The target was an integrase domain-containing protein from Gammaproteobacteria.

Target sequence, possibly a single domain: MGTRIDNFARAAREGTGRGSHATREARLSQFKDLSRYLDEKNIQVREPKFLTPKHVAGYVKDLQERGISPGSIQNRLATIRAAWRGAGCEKCDEFASKTNAELGADPRSRLGTKEAMSEDRYSQARADLLSANRTPEAAALELQRSLGLRLQEALRSPESLKNWERDLKAGRAVKVALGTKGGRPREVRPADRERALRAVQEARKLAGRGHLVRGASGTLKSAYDRLSNSYRAVGLGGREASHSVRYAFAREQFKSYVEQGHTQAEARA

Starting minibinder sequence: SKKGILKMFLQILAIMADSDDSSEYLEKIDEIDDASEEEAYEIVEEAYEDFEEKNGHSDEIEKMFDTIKEIFQ

Here is the predicted structure of the unmutated complex.
């Protein structure tokens, strides 16, 4: 942790106003992440007075692509504003006065430009993964597409696959419990039950102990990194790809139920 | 049924939510069965407005809710 993090943290402490603000540890964690982003983009900013709203808008886009919640993004922006105020320069005060929207954190726009992935684009992405000898990654992608899973839910699926296969064969909803946001389980009744069943059966053939895709160290983080990098290599990078695939699932679910006129499959599911 | 579509929409909101709010949408599904069709629509309308406030606007989600509005009009 370098002088950059110390410079930002000191400025934020000096610029903290009255009212609710992030704790000292939370501010340090937030500046560590900002520092990582700046390094990744080769942005040579070491002090808050050299950080511009354009830099911050890019960082907000990065946070959005990583799936960071609107509330967390707003907290990070408040911390950055505190650092600008603490720097005490005339431009810094102007920067600190910018709204969340002016810094790119408009909650209304986070999902508004995303599209459901076409089946042609999806099929090509799967074919590319298979051609690259990334069969576990292709299986994880098909689980996401057929059951609306988040990336971590697909990685954590092996312990659930037997139960999912049983439930899908019986026409029942499947329970997604591992890897969920907040740890809360949910039930999924896919409109295309046969596709979901095939996805589960293929994943079962590949699953061993641990995560569906295995990274270099065997940890969840290394598995996540491997899967995410494989997706990026076939043009499915970041949060946009995860949302695009799940939007395709969601669109299919809704269209099917509307077209079928509220089938009995929805009774008490 | 009209309630079936409302319950499916709530499931979609739960899947797509960025926040810890997914459980709130799932809980609303249970309320749909006991509500009148008008009450059920109001529950889902409130959930949609809450979703947009917390997760931002999505053209895909808006189109789905527009379809629901047509069905209930």
């Amino acid at each position: 942790m370098g002088t950059r993090i110390d410079n930002f943290a000191r400025a934020a402490r000096e610029g903290t106003g009255r009212g609710s603000h992030a704790t000292r540890e939370a501010r340090l964690s937030q500046f560590k992440d900002l520092s990582r982003y700046l390094d990744e983009k080769n942005i040579q900013v070491r002090e808050p007075k050299f950080l511009t709203p354009k830099h911050v808008a890019g960082y907000v886009k990065d946070l959005q692509e990583r799936g960071i919640s609107p509330g967390s993004i707003q907290n990070r922006l408040a911390t950055i504003r505190a650092a600008w105020r603490g720097a005490g320069c005339e431009k810094c005060d102007e920067f600190a006065s910018k709204t969340n929207a002016e810094l790119g954190a408009d909650p209304r726009s986070r999902l508004g430009t995303k599209e459901a992935m076409s089946e042609d684009r999806y099929s090509q992405a799967r074919a590319d993964l298979l051609s690259a000898n990334r069969t576990p990654e292709a299986a994880a992608l098909e689980l996401q597409r057929s059951l609306g899973l988040r990336l971590q839910e697909a990685l954590r699926s092996p312990e659930s696959l037997k139960n999912w296969e049983r439930d899908l064969k019986a026409g029942r909803a499947v329970k997604v419990a591992l890897g969920t946001k907040g740890g809360r389980p949910r039930e999924v009744r896919p409109a295309d039950r046969e596709r979901a069943l095939r996805a589960v059966q293929e994943a079962r053939k590949l699953a061993g102990r641990g995560h569906l895709v295995r990274g270099a160290s065997g940890t969840l983080k290394s598995a996540y990194d491997r899967l995410s990098n494989s997706y990026r290599a076939v043009g499915l990078g970041g949060r946009e790809a995860s949302h695009s695939v799940r939007y395709a699932f969601a669109r299919e679910q809704f269209k099917s139920y509307v077209e079928q006129g509220h089938t009995q499959a929805e009774a008490r599911a | 049924s009209k309630k079936g579509i409302l319950k499916m929409f709530l499931q979609i909101l739960a899947i797509m939510a960025d926040s810890d709010d997914s459980s709130e949408y799932l809980e609303k599904i249970d309320e749909i069965d006991d509500a009148s069709e008008e009450e059920a629509y109001e529950i889902v309308e409130e959930a949609y407005e809450d979703f947009e406030e917390k997760n931002g606007h999505s053209d895909e989600i808006e189109k789905m809710f527009d379809t629901i509005k047509e069905i209930f009009q």

All structures and effects on binding reported here were computed, not measured in an experiment.

## Round 1

Once I15T was made in the starting binder, the predicted interaction with the target was strengthened. In binder helix 1, I15 had rested against target F249 and formed a backbone hydrogen bond to target R246. Threonine kept the bond and gave up the F249 contact. Elsewhere, the backbone of binder A14 gained a hydrogen bond to target R150, while binder L26 and S58 settled against target R184 and Y247, respectively. A smaller, polar side chain may have suited this arginine-rich surface better. The variant became the incumbent, the design on which further mutations were made.

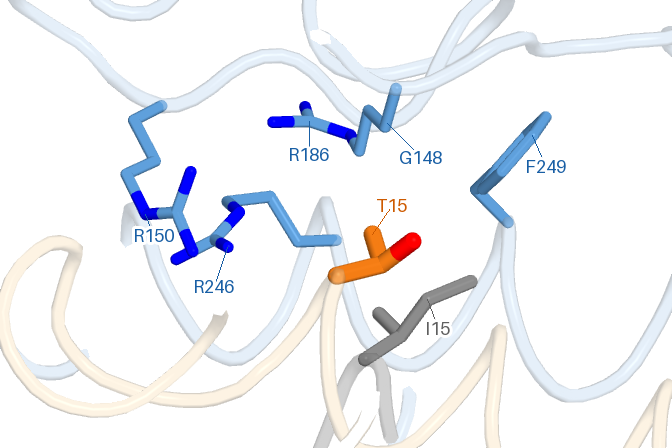
I15T, with the old side chain in gray, the new one in orange, and target G148, R150, R186, R246 and F249 in blue. Only one of the repeated predictions is pictured each time, with dashes for its possible hydrogen bonds; a bond that most other predictions lack is treated as absent in the text.

## Round 2

Judged against the incumbent, I5L with M8L conferred essentially no change in predicted binding. In helix 1, L5 lay against target F254 and Y257, as isoleucine had. L8 retained methionine's contact with Y257 and also reached target Q253, and the backbone of binder S1 hydrogen-bonded to Y257. This aromatic patch apparently accepted either pair of aliphatic side chains. Neither mutation was kept.

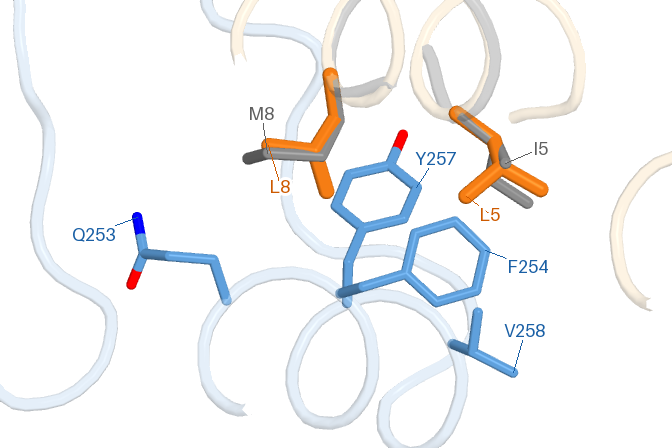
I5L and M8L near target Q253, F254, Y257 and V258, with the old binder superposed on the new pose.

## Round 3

The E37L variant fell far short of the incumbent in predicted binding. Neither glutamate nor leucine at this helix 3 position made a steady contact with the target, yet the binder's pose shifted. The contacts did not explain the loss, and the mutation was discarded.

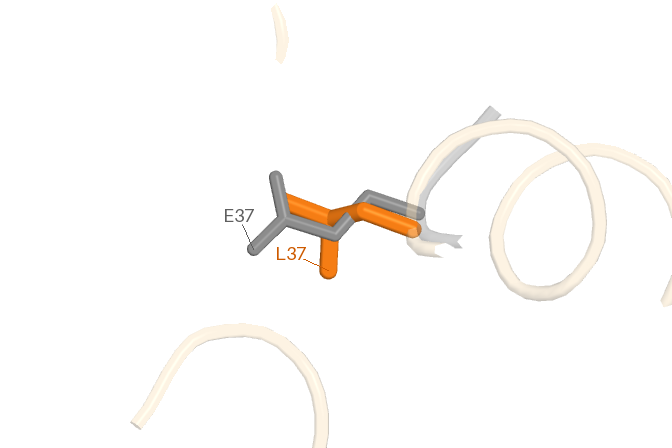
E37L, with no target residue near enough to be drawn.

## Round 4

With H57N and I68Q, computed binding came out weaker than for the incumbent. In the loop before helix 4, binder H57 had leaned on target T113 and shared a backbone-to-backbone hydrogen bond with K114; asparagine only grazed target P107 and R108. In helix 4, I68 had packed against target F254, which the polar glutamine scarcely reached. Binder E60 also lost touch with target E115. Either the loosened loop or the reduced hydrophobic cover on F254 could have been responsible, and both mutations were dropped.

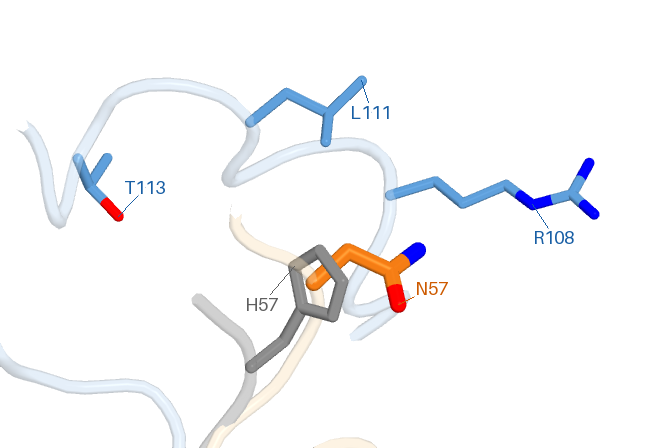
H57N, shown with target R108, L111 and T113.

## Round 5

The M8L, T15R variant was predicted to be strongly affinity-lowering. L8 touched target F254 as well as Y257. R15 kept the backbone bond to target R246 and formed a salt bridge with target E153, but it also brought positive charge close to target R150 and R186. The pose moved, and binder A14 lost its bond to R150, while binder L26 and D30 lost their packing and salt bridge with target R184. Because M8L had been part of a neutral pair in round 2, the bulk and charge of R15 were the likelier cause, although T15R was not tested alone. The incumbent was retained.

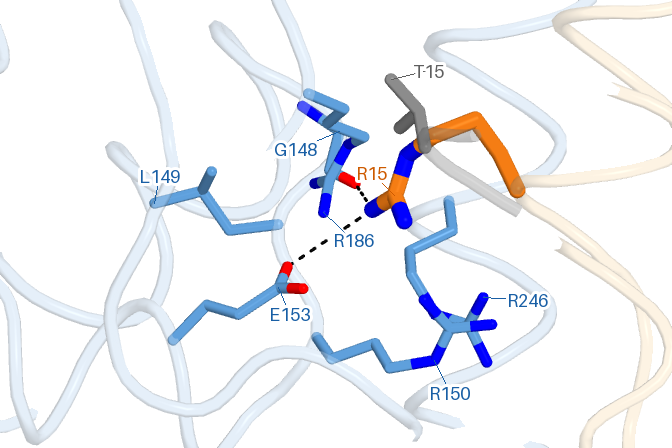
T15R among target G148, L149, R150, E153, R186 and R246.

## Round 6

The I43L variant showed essentially unchanged binding in the prediction. Position 43, in helix 3, had no lasting contact with the target as either isomer. The pose shifted and binder I5 picked up target V258, without evident benefit. The mutation was not carried forward.

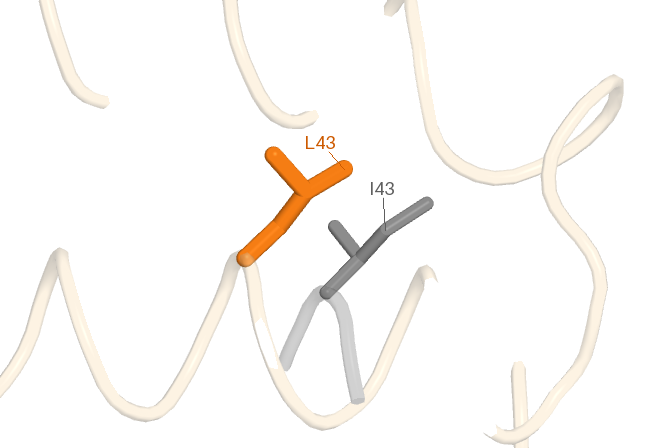
I43L, with no target residue within drawing range.

## Round 7

Once Q11T and D30Q were introduced, the modelled interaction was undermined. Position 11, in helix 1, made no steady target contact before or after. In helix 2, D30 had formed a salt bridge with target R184, which neutral glutamine could not replace. Binder L26 also came away from R184, and binder A14 lost its bond to target R150. Removal of the charge pair was a plausible cause, but an effect of Q11T could not be excluded. Both were rejected.

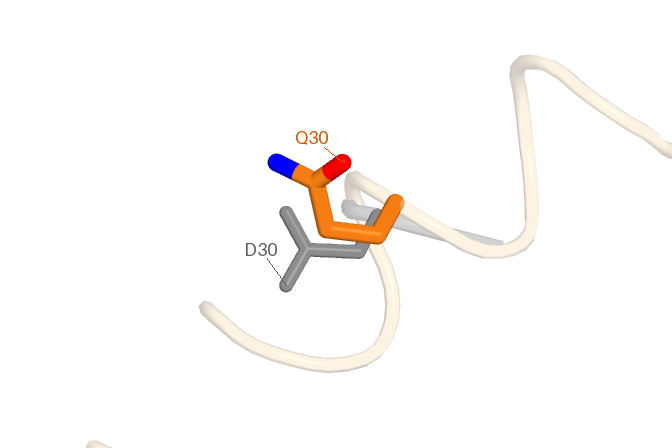
D30Q, with the old binder overlaid on the new pose and no target residue close enough to show.

## Round 8

Relative to the incumbent, S23N conferred no appreciable change in computed binding. S23, in helix 2, had rested against target R184. The longer asparagine also touched target G183 and hydrogen-bonded to the R184 backbone. Binder S19 gained a bond to the backbone of target T180, while binder E60 lost contact with target E115. The added hydrogen bonds brought no net gain, and the incumbent stood.

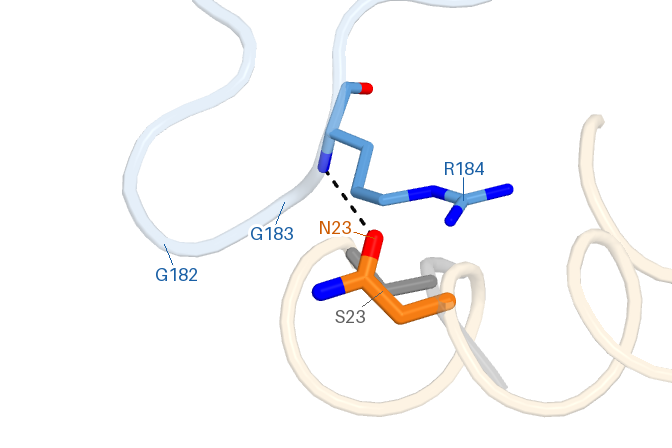
S23N beside target G182, G183 and R184.

## Round 9

The D59A substitution underperformed the incumbent in predicted binding. At the start of helix 4, D59 had sat near the like-charged target E115. Alanine removed that apparent repulsion and made a backbone-to-backbone hydrogen bond with target K114. However, the pose changed, breaking the salt bridges from binder D30 to target R184 and from binder E60 to target R251, along with the packing of binder L26 on R184. These losses probably outweighed the local relief, and aspartate was retained.

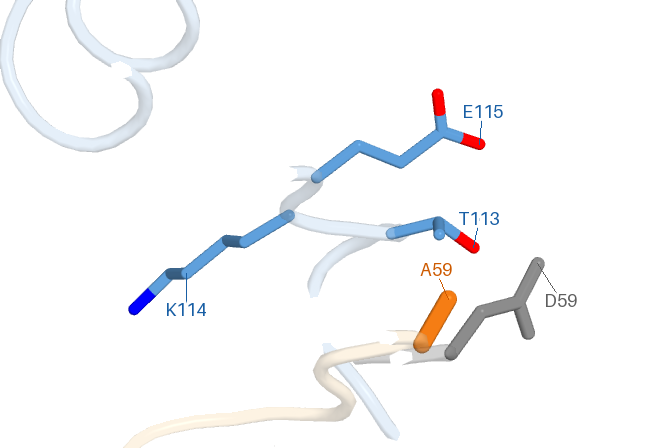
D59A next to target T113, K114 and E115.

## Round 10

With M64F, predicted binding came out much weaker than for the incumbent. M64, in helix 4, had nestled against target A250 and F254. Phenylalanine contacted F254 and Y257 instead, and the binder was repositioned. Binder I5 lost F254, and binder S58 lost a hydrogen bond to the backbone of target K114. New hydrogen bonds from binder T15 and L26 to target R186 and R184 did not compensate. The rigid ring may have fitted poorly where the flexible methionine had lain, and it was not adopted.

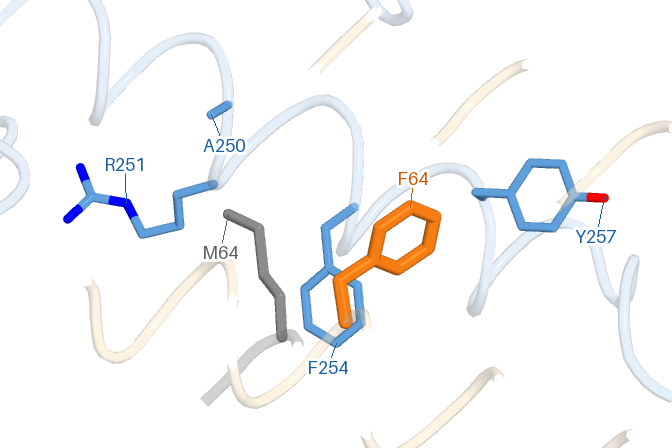
M64F, shown with target A250, R251, F254 and Y257.

## Round 11

Variant M64L was classed by the prediction as strongly affinity-lowering. No reliable pose was obtained, so methionine's packing on target A250 and F254 could not be compared with that of leucine. Together with round 10, this suggested that hydrophobicity alone was insufficient and that the site favored a long, unbranched side chain. M64 was kept.

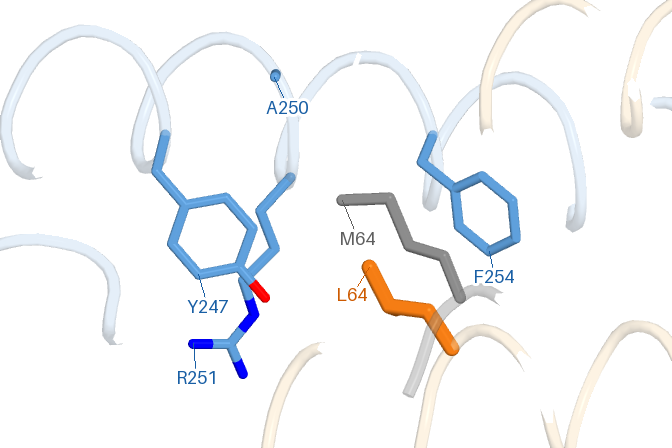
M64L, drawn with target Y247, A250, R251 and F254.

## Round 12

The Q11N, S23N variant showed improved predicted binding. Whereas Q11 had made no steady contact, the shorter asparagine hydrogen-bonded to the backbone of target E187, in a strand. N23 lay against target R184, as serine had, and the pose shifted. Since S23N alone had been neutral in the same background, the gain pointed to Q11N, either by itself or in concert with N23. The shorter amide may have been better placed to meet the strand. The double mutant became the incumbent.

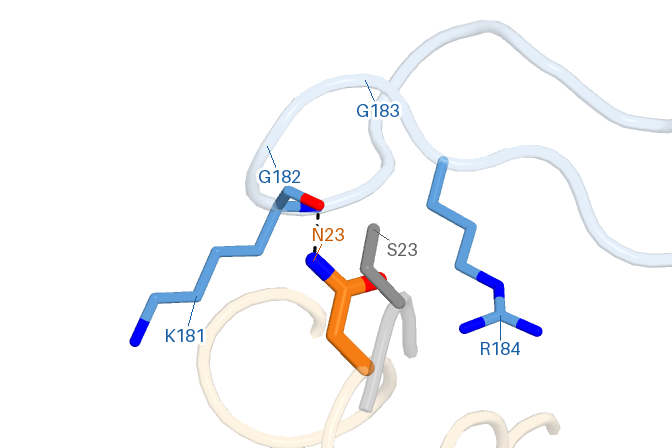
S23N alongside target K181, G182, G183 and R184.

## Round 13

Once D20E was made, the computed interaction remained about as strong as in the incumbent. Both acidic residues at this helix 2 position only brushed target K181. As the pose shifted, binder I12 replaced M16 against target A250, and binder S19 bonded to the backbone of target T180. The longer side chain formed no salt bridge with the lysine, and the mutation was set aside.

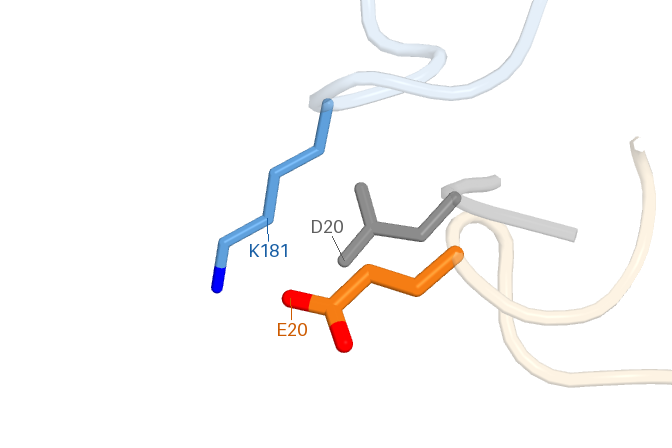
D20E near target K181.

## Round 14

Compared with the incumbent, L26Y conferred diminished predicted binding. L26, in helix 2, had packed against both target R184 and R186, whereas tyrosine reached only R184. The pose changed, and binder A14 lost its bond to target R150, T15 its contact with target G148, and D30 its salt bridge with R184. The larger ring probably fitted less well against the arginine side chains. Leucine stayed.

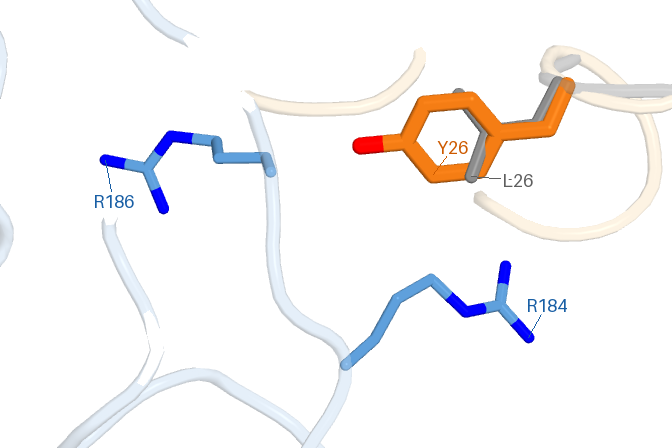
L26Y with target R184 and R186, the old binder superposed on the new pose.

## Round 15

The combination of D20Y and E60Y greatly underperformed the incumbent in modelled binding. Y20 lost aspartate's marginal contact with target K181. In helix 4, E60 had touched target A116 and formed a salt bridge with target R251; tyrosine gave up both and rested on target Y247. In the altered pose, binder S58 exchanged packing on Y247 for a hydrogen bond. The lost salt bridge was a likely contributor, although the pair removed two negative charges and neither mutation was isolated. Both were discarded.

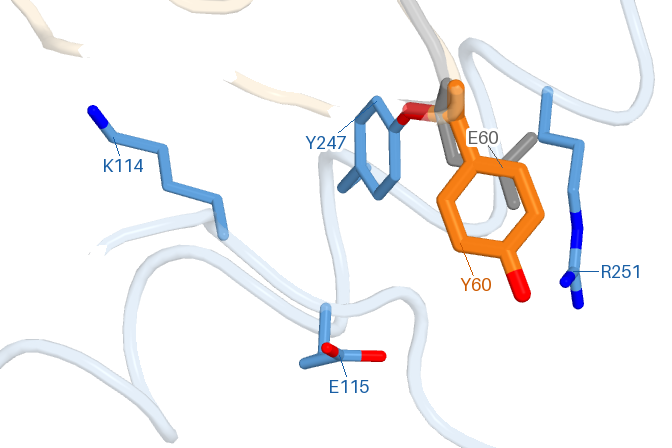
E60Y with target K114, E115, Y247 and R251, the old binder overlaid on the new pose.

## Round 16

With S19P, predicted binding came out stronger than for the incumbent. Proline, at the start of helix 2, lay against target R150 just as serine had. The pose shifted, bringing binder E60 onto target Y247 and binder T67 onto target V258. Proline is often well tolerated at the beginning of a helix and may have stiffened this junction in a favorable shape, though the local contacts did not establish this. The mutation was kept.

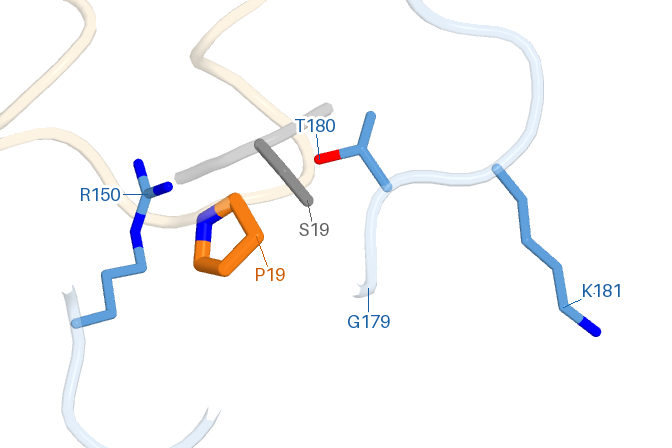
S19P near target R150, G179, T180 and K181.

## Final design and target preferences

The best design carried Q11N, I15T, S19P and S23N. Its interface was modelled with confidence, and its predicted binding was far stronger than that of the starting design.

Final sequence: SKKGILKMFLNILATMADPDDSNEYLEKIDEIDDASEEEAYEIVEEAYEDFEEKNGHSDEIEKMFDTIKEIFQ

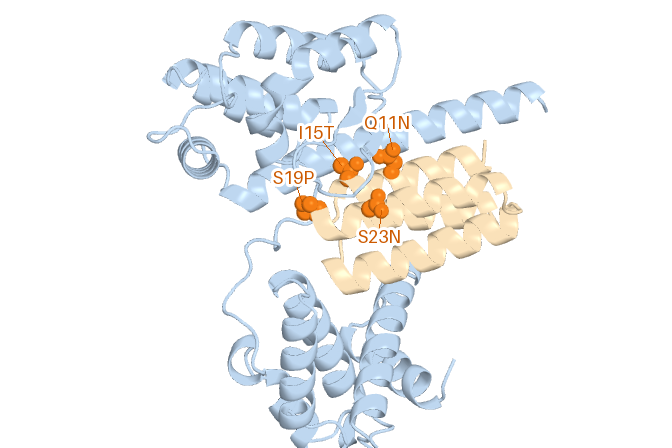
The final complex, with the target in pale blue, the binder in pale orange and the side chains that differ from the start as orange spheres.

The predictions favored hydrophobic cover on the target's helical face. Binder I5, F9, I12, M64, T67 and I68 surrounded target F254, I5 and M8 met target Y257, and M16, S58, E60 and I61 met target Y247. Position 64 preferred methionine to both alternatives, whereas positions 5 and 8 tolerated leucine.

On the neighboring arginine-rich surface, the predictions favored compact side chains and hydrogen bonds involving the backbone. These linked binder N11 to target E187, A14 and A17 to R150, T15 to R246, and N23 and L26 to R184. Proline was preferred at 19 and leucine at 26. Acidic residues at 30 and 60 paired with target R184 and R251, and every variant that lost either salt bridge fared worse.

The predictions argued against aromatic rings at 26 and 64, leucine at 64, and probably arginine at 15 or polar replacement of I68. They also favored keeping the acidic E37 and D59, even though neither had shown an attractive contact with the target.